# Mutating an antibody Fv against YhbS

A surface that mixes charged and oily side chains poses a double problem: a binder must cover the hydrocarbon while leaving nearby charges with water or a suitable partner. The site on YhbS, a bacterial protein predicted to be an N-acetyltransferase, was such a surface, with lysines, arginines and glutamates bordering nonpolar residues on helices and strands. All structures and binding effects described here came from computational prediction, not laboratory measurement.

Target sequence: MDDFEIREIKLSDTNGIKSISEEDLGYECSVSLVEEKIKSLNKNREQVFVACKNGIVAGYVHVEKYDTLYFETMCNVLGLAVKKEFQKNGIGKKLLLVGENWARENGIKYMRVNSGIGRVEAHKFYKHMGYESEKEQLRFIKKI

Starting Fv: VH: EVKLVESEGGLVQPGSSMKFSCTASGFTVSGYVMAWVRQVPGKGLEWVANINPNNGRTDYLDSLKSRFIISRDNAKNILYLQMSSLKSEDTATYYCARDNYFGTYEYWGQGTTLTVSS VL: DIVMTQSQKFMSTSVGDRVSVTCKASQNINLNLAWYQQKPGQSPKALIYSAEFRASGVPDRFTGSGSGTDFTLTINNVQSEDLAYFCQQILSPPRTFGGGTKLEIK

Backbone model:
Amino acid sequence: MDDFEIREIKLSDTNGIKSISEEDLGYECSVSLVEEKIKSLNKNREQVFVACKNGIVAGYVHVEKYDTLYFETMCNVLGLAVKKEFQKNGIGKKLLLVGENWARENGIKYMRVNSGIGRVEAHKFYKHMGYESEKEQLRFIKKI
Amino acid sequence: EVKLVESEGGLVQPGSSMKFSCTASGFTVSGYVMAWVRQVPGKGLEWVANINPNNGRTDYLDSLKSRFIISRDNAKNILYLQMSSLKSEDTATYYCARDNYFGTYEYWGQGTTLTVSS
Amino acid sequence: DIVMTQSQKFMSTSVGDRVSVTCKASQNINLNLAWYQQKPGQSPKALIYSAEFRASGVPDRFTGSGSGTDFTLTINNVQSEDLAYFCQQILSPPRTFGGGTKLEIK
């Protein structure tokens, strides 16, 4: 359990990130899209940490500064995923904790995460980690 | 391999200034929280200062913040501790350290000793 | 400031024993607790981060437990060396250490 390395994302993680995003989050994506997103990360406002063992990316967390005109900055969890075969090994907890530490280093006092209404396992995980569910929201999309 | 090497220590008089450097290899200092921690011989550890990755935000032990400055040179990959108005109670071994992303210092230098004595 | 208290400054024990080193925080720090080991004449070595995870290369005879204000480092099969153990809170600056616990091997 304690033999996974937590580190910052590297470009060499592209295929691992693609695999986890498709298989565990359900978002189909091309290698070239993932590669471009990793290259364009703005480390002043966001960070991606990966958990890996023996060259295999087991999971990742993507966090960003979240600003509004009326609240102090929060740390928004854009994605948190662990490959199915590595779940229940404490990796999700480590990834969330490293994201929380990143927030503290940036002077941020609150974590924010939205989780899809059907992700019951994720909801249980966040509650176990001390997060409180305070409201539900609809997501609206329009192609322009 | 990650390594941290502090500069040579010294004996100085009260009121003097001193600057320690910590040369890092195997990683980039700007990518991690870096720290100085000190220890009076035979006593416990005392946190001195942190410098955060990227934005370079610093935090200090309150009693030291008017006299001590943590800084880094990203091009040379060196961490510094500038100490001024030194007092006899600043006599200690000083360690540079690197955070493991969880707030814990997993890599330490071998330490360098400052003696402040008249 | 968050005060970290290690009430036992010295503990006598024997090689092979199981020993518990305790640390108490003056306020809730959740899991934001580290444990360090220090051998005489050497720099500190990280043992446990986030209260329960072993640092790289640390044998499994070291375990960390607790949350909130009360924390324990359990050492199984104590070795024959005199060693000191320190806790540290990492929730907020100043990142204070406990006063340390030294094992004395009889």
């Amino acid at each position: 359990m304690d033999d996974f390395e937590i580190r910052e994302i590297k470009l060499s993680d592209t295929n691992g990130i693609k695999s986890i995003s498709e298989e565990d989050l359900g978002y189909e994506c091309s290698v070239s899209l993932v590669e471009e997103k990793i290259k364009s990360l703005n480390k002043n406002r966001e960070q991606v940490f990966v958990a890996c063992k023996n060259g295999i990316v087991a999971g990742y967390v993507h966090v960003e500064k979240y600003d509004t005109l009326y609240f102090e900055t929060m740390c928004n969890v854009l994605g948190l995923a662990v490959k199915k075969e590595f779940q229940k090994n404490g990796i999700g907890k480590k990834l969330l904790l490293v994201g929380e530490n990143w927030a503290r280093e940036n002077g941020i006092k609150y974590m924010r995460v939205n989780s899809g209404i059907g992700r019951v396992e994720a909801h249980k995980f966040y509650k176990h980690m001390g997060y409180e569910s305070e409201k539900e929201q609809l997501r609206f999309i329009k192609k322009i | 391999e990650v390594k941290l090497v502090e500069s040579e220590g010294g004996l100085v008089q009260p009121g003097s200034s001193m600057k320690f450097s910590c040369t890092a290899s195997g990683f980039t200092v700007s990518g991690y929280v870096m720290a100085w921690v000190r220890q009076v011989p035979g006593k416990g550890l005392e946190w001195v200062a942190n410098i955060n990755p990227n934005n370079g935000r610093t935090d200090y032990l309150d009693s030291l913040k008017s006299r001590f400055i943590i800084s880094r040179d990203n091009a040379k990959n060196i961490l510094y501790l500038q100490m001024s108005s030194l007092k006899s109670e600043d006599t200690a071994t000083y360690y540079c350290a690197r955070d493991n992303y969880f707030g814990t210092y997993e890599y330490w230098g071998q330490g360098t000793t400052l003696t402040v004595s008249s | 400031d968050i005060v970290m208290t290690q009430s036992q400054k010295f503990m006598s024990t024997s090689v092979g024993d199981r020993v518990s080193v305790t640390c108490k925080a003056s306020q809730n720090i959740n899991l934001n607790l580290a444990w360090y080991q220090q051998k005489p004449g050497q720099s500190p070595k990280a043992l446990i981060y986030s209260a329960e995870f072993r640092a790289s290369g640390v044998p499994d005879r070291f375990t960390g437990s607790g949350s909130g204000t009360d924390f324990t480092l359990t050492i199984n099969n104590v070795q024959s060396e005199d060693l000191a153990y320190f806790c540290q809170q990492i929730l907020s600056p100043p990142r204070t250490f406990g006063g340390g616990t030294k094992l004395e091997i009889k």

Numbering runs sequentially along each chain, not by an antibody convention. Binder residues are marked VH or VL. Each step was compared with the template, the best design up to that point.

## Step 1: VH Leu53 and Val103

The variant with leucine in place of VH Pro53 and valine in place of VH Gly103 was predicted to bind far worse. The proline, in CDR-H2, had grazed target Glu105, and the glycine, in CDR-H3, target Asn101. The variant had no reliable pose, and the two mutations could not be judged separately.

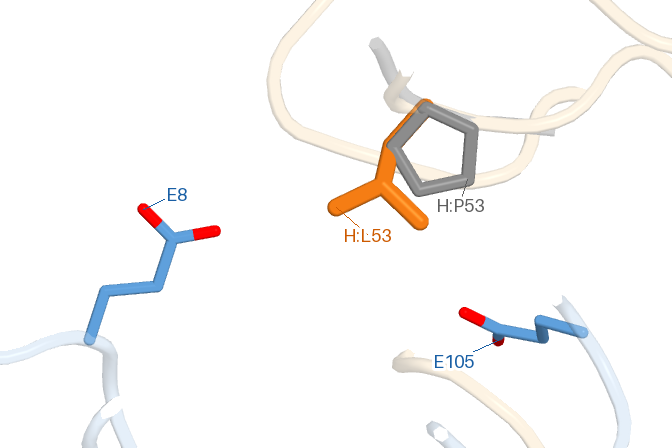
Leucine in place of VH Pro53, overlaid on the template's pose with target Glu8 and Glu105 (old side chain gray, new orange, target blue). These views use one predicted model apiece and draw its polar contacts as dashes; the discussion ignores those that don't recur across predictions.

## Step 2: VH Leu102 and VL Trp49

There was reason to expect that leucine in place of VH Phe102, with tryptophan in place of VL Tyr49, made binding far weaker. The CDR-H3 phenylalanine had lain against target Ile6, Lys94, Leu97 and Val98, while the framework tyrosine hydrogen-bonded to Lys94. No dependable pose emerged. Either the smaller leucine or the bulkier tryptophan might have spoiled the fit.

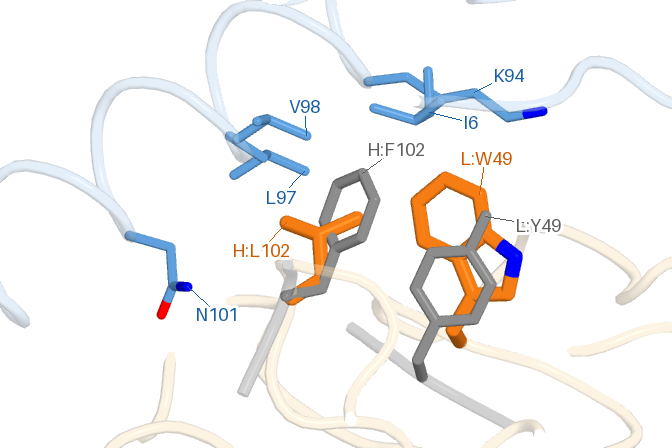
Leucine in place of VH Phe102 and tryptophan in place of VL Tyr49, with target Ile6, Lys94, Leu97, Val98 and Asn101.

## Step 3: VH Phe101

Phenylalanine in place of VH Tyr101 tended to leave predicted binding alone, and the template was retained. This CDR-H3 residue lost its packing against target Arg7 and Val98 but kept Glu8, Phe49 and a backbone hydrogen bond to Asn101. The hydroxyl therefore seemed dispensable.

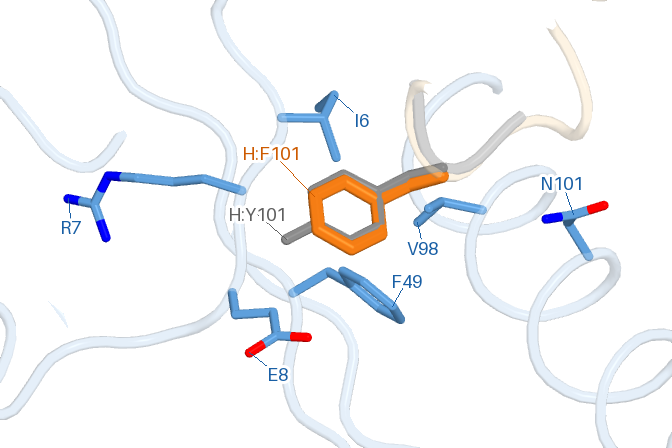
Phenylalanine in place of VH Tyr101, with target Ile6, Arg7, Glu8, Phe49, Val98 and Asn101.

## Step 4: VH Tyr102 and VL Trp52

The binder received tyrosine in place of VH Phe102 and tryptophan in place of VL Glu52. A large predicted impairment followed, with no trustworthy pose. The first mutation added a hydroxyl at a largely nonpolar patch; the second removed a CDR-L2 salt bridge to target Lys93. Either could have been costly.

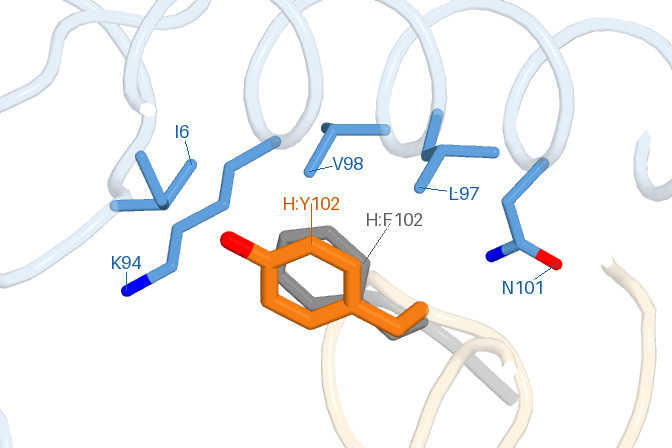
Tyrosine in place of VH Phe102, with target Ile6, Lys94, Leu97, Val98 and Asn101.

## Step 5: VH Ile103

The variant with isoleucine in place of VH Gly103 bound far worse by prediction and could not be placed with confidence. Glycine's light contact with target Asn101 hardly explained this. More probably, the loop needed glycine's small size or backbone freedom, which could also account for step 1.

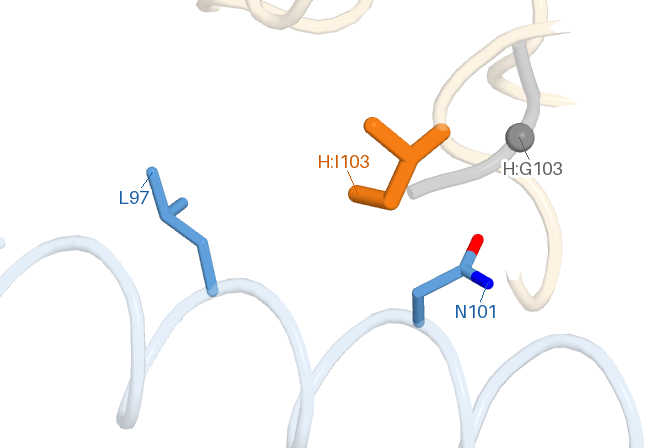
Isoleucine in place of VH Gly103, overlaid on the template's pose with target Leu97 and Asn101.

## Step 6: VL Ala54

Alanine in place of VL Arg54 was expected to make binding neither stronger nor weaker. Neither side chain at this CDR-L2 position touched the target consistently, and the mutation was not kept.

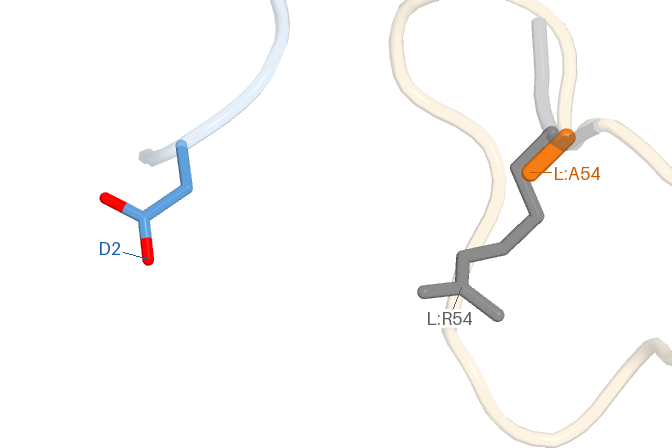
Alanine in place of VL Arg54, with target Asp2.

## Step 7: VH Ser101 and VL Arg53

Serine in place of VH Tyr101, together with arginine in place of VL Phe53, greatly worsened predicted binding and left the pose uncertain. Serine removed the ring that had covered target Phe49. Arginine put a positive charge where the CDR-L2 phenylalanine had rested on target Lys93 and Lys94. Both were plausible causes.

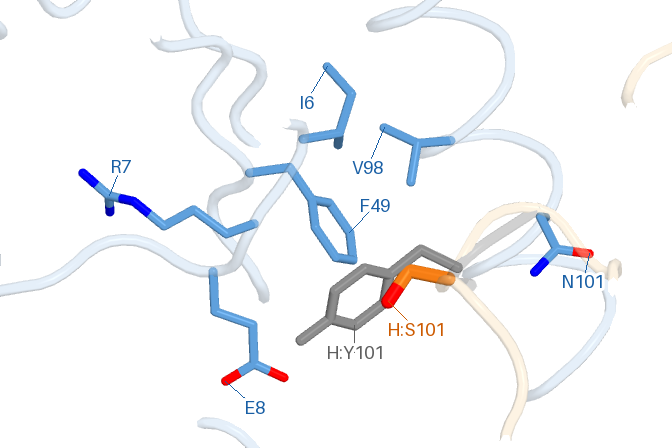
Serine in place of VH Tyr101, overlaid on the template's pose with target Ile6, Arg7, Glu8, Phe49, Val98 and Asn101.

## Step 8: VH His102

Histidine in place of VH Phe102 had no net effect on computed binding and was not adopted. The smaller, more polar ring only brushed target Val98 and Asn101. However, VL Tyr49 now packed against target Lys94 and VL Leu91 against target Arg104, perhaps compensating for the loss.

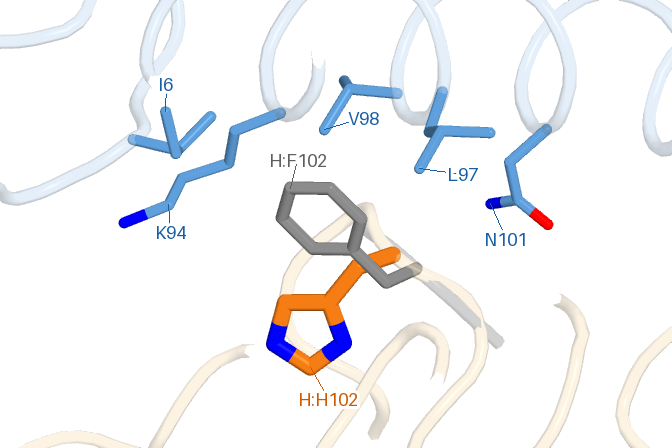
Histidine in place of VH Phe102, with target Ile6, Lys94, Leu97, Val98 and Asn101.

## Step 9: VH Ser31 and VL Val53

The variant with serine in place of VH Gly31 and valine in place of VL Phe53 was predicted to bind far worse. In CDR-H1, serine grazed target Glu8 just as glycine had. Valine, however, lost target Lys93 and scarcely reached Lys94, whose hydrogen bond with VL Tyr49 also vanished. This pointed to the missing ring, which can cover the hydrocarbon stems of lysines, although neither mutation was tested alone.

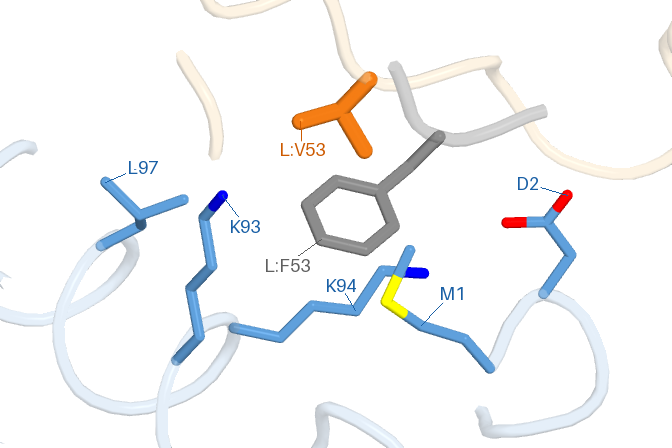
Valine in place of VL Phe53, with target Met1, Asp2, Lys93, Lys94 and Leu97.

## Step 10: VH Asp53 and Leu57

There was reason to expect far weaker binding with aspartate in place of VH Pro53 and leucine in place of VH Arg57. Both original CDR-H2 residues had lightly touched target Glu105, the arginine also reaching Arg104 and Gly107. No reliable pose remained. Making the loop more negative beside a glutamate may have caused repulsion.

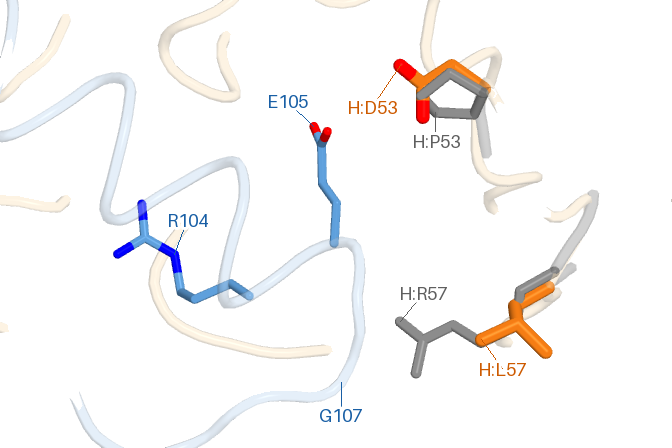
Leucine in place of VH Arg57 and aspartate in place of VH Pro53, with target Arg104, Glu105 and Gly107.

## Step 11: VL Val49

Valine in place of VL Tyr49 tended to leave modelled binding unchanged, so the template stood. The hydrogen bond to target Lys94 disappeared, as did the packing of VH Phe102 on target Leu97. Neither contact appeared essential.

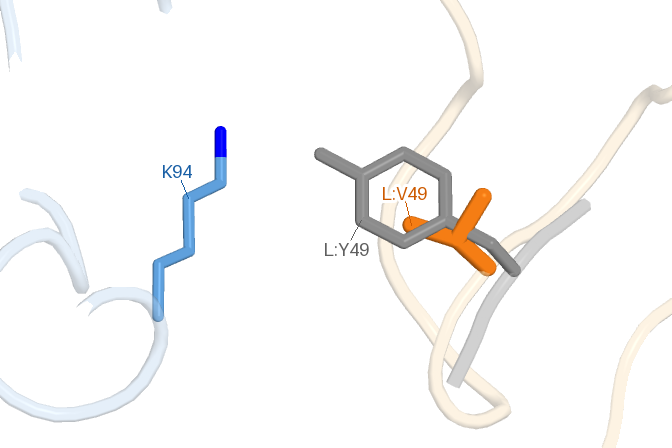
Valine in place of VL Tyr49, with target Lys94.

## Step 12: VH Lys103

The binder was changed by lysine in place of VH Gly103. Predicted binding was severely impaired, and no convincing pose replaced the one that had brought glycine near target Asn101. Since a flexible, charged side chain fared like a branched, nonpolar one, the likely problem was giving up glycine at all.

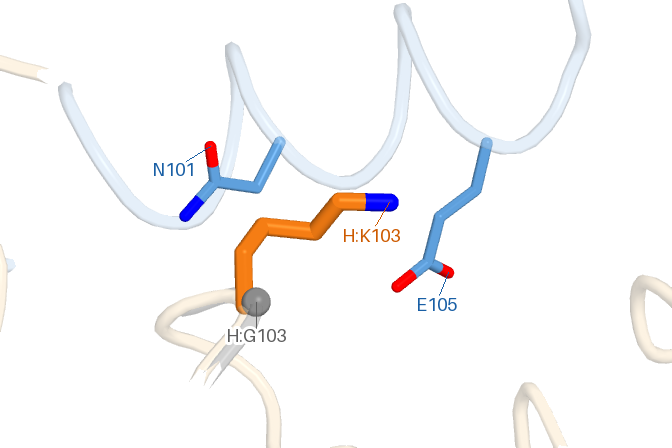
Lysine in place of VH Gly103, with target Asn101 and Glu105.

## Step 13: VH Glu29 and Lys54

The variant with glutamate in place of VH Val29 and lysine in place of VH Asn54 was predicted to bind better and became the template. In CDR-H2, asparagine had grazed target Lys43, whereas lysine formed a salt bridge with target Glu8. The CDR-H1 glutamate brushed Glu8, where valine had made no regular contact.

Elsewhere, VH Asn55 and VH Tyr101 gained hydrogen bonds to target Asn106 and Glu8, respectively. Target Glu105 gained a salt bridge with VL Arg95 and lost its close approach to the like-charged VH Asp99. Better charge pairing plausibly helped, but neither mutation could be credited alone.

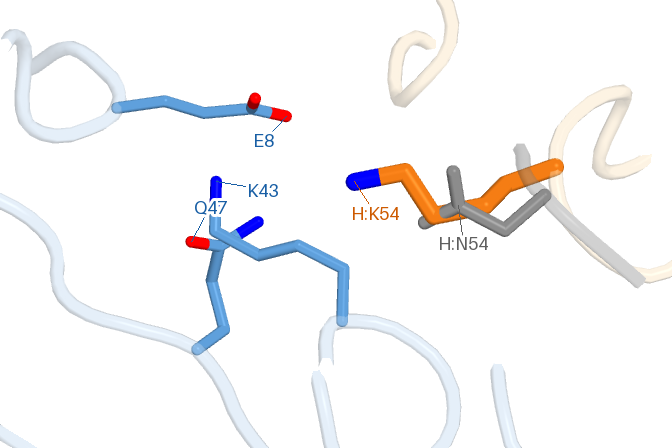
Lysine in place of VH Asn54, with target Glu8, Lys43 and Gln47.

## Step 14: VH Ile53

Isoleucine in place of VH Pro53 was expected to make binding stronger and was carried forward. Neither residue contacted the target steadily in this template, so the effect was probably indirect, through loop shape. VH Glu29 now packed against target Arg7, and VH Tyr32 against target Phe49 while hydrogen-bonding to Glu8. The two hydrogen bonds gained in step 13 were lost. The earlier replacements of this proline had been paired with other mutations, so their losses had not shown that it was required.

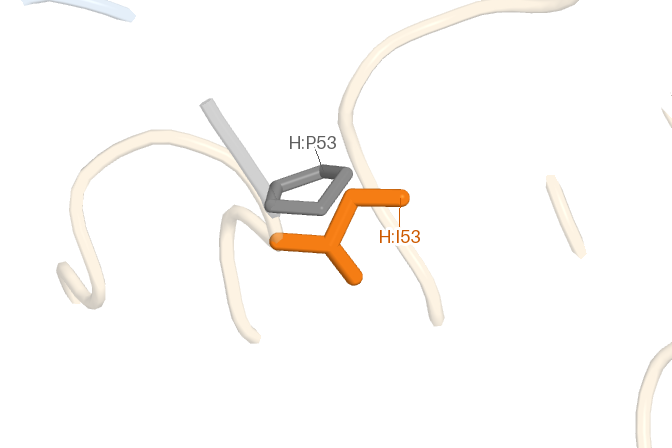
Isoleucine in place of VH Pro53, with no target residue near enough to be drawn.

## The final design and the target's preferences

The best design carried VH Glu29, Ile53 and Lys54. It had a confidently modelled interface and was predicted to bind far better than the starting Fv.

Final Fv: VH: EVKLVESEGGLVQPGSSMKFSCTASGFTESGYVMAWVRQVPGKGLEWVANINIKNGRTDYLDSLKSRFIISRDNAKNILYLQMSSLKSEDTATYYCARDNYFGTYEYWGQGTTLTVSS VL: DIVMTQSQKFMSTSVGDRVSVTCKASQNINLNLAWYQQKPGQSPKALIYSAEFRASGVPDRFTGSGSGTDFTLTINNVQSEDLAYFCQQILSPPRTFGGGTKLEIK

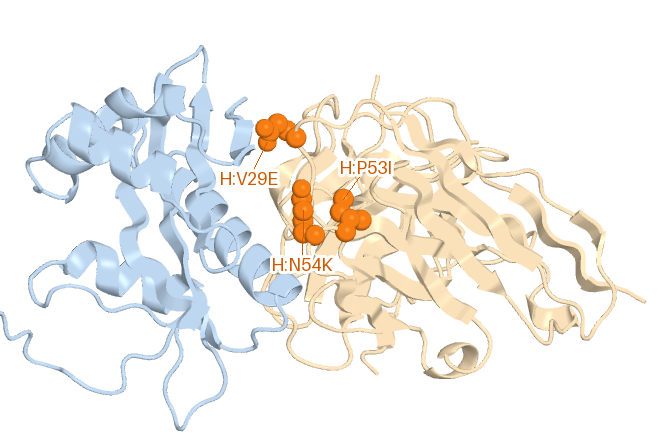
The final complex, with target pale blue, binder pale orange and the side chains that differ from the start as orange spheres.

The predictions favored rings at VH 101 and 102, over the patch around target Phe49, Leu97 and Val98. Tyrosine or phenylalanine served at the first, phenylalanine or histidine at the second. VH Tyr32 extended this cover and hydrogen-bonded to target Glu8. Target Lys93 and Lys94 appeared to suit an aromatic ring at VL 53, with an acid at VL 52 pairing with Lys93.

Polar partners held the rest of the interface. VL Asn32 hydrogen-bonded to target Arg104, while target Glu105 paired with VL Arg95 and offered its backbone to VH Asn52 and Asn55. VH Glu29 and Lys54 were favored as a pair, with isoleucine at VH 53 on that background. The lysine's salt bridge, however, was not among the final contacts, and VH Asp99 again lay near target Glu105.

The clearest thing to avoid was replacing VH Gly103. Paired mutations also cautioned, less decisively, against removing the rings at VH 101 and VL 53 or the acid at VL 52, and against making CDR-H2 more negative.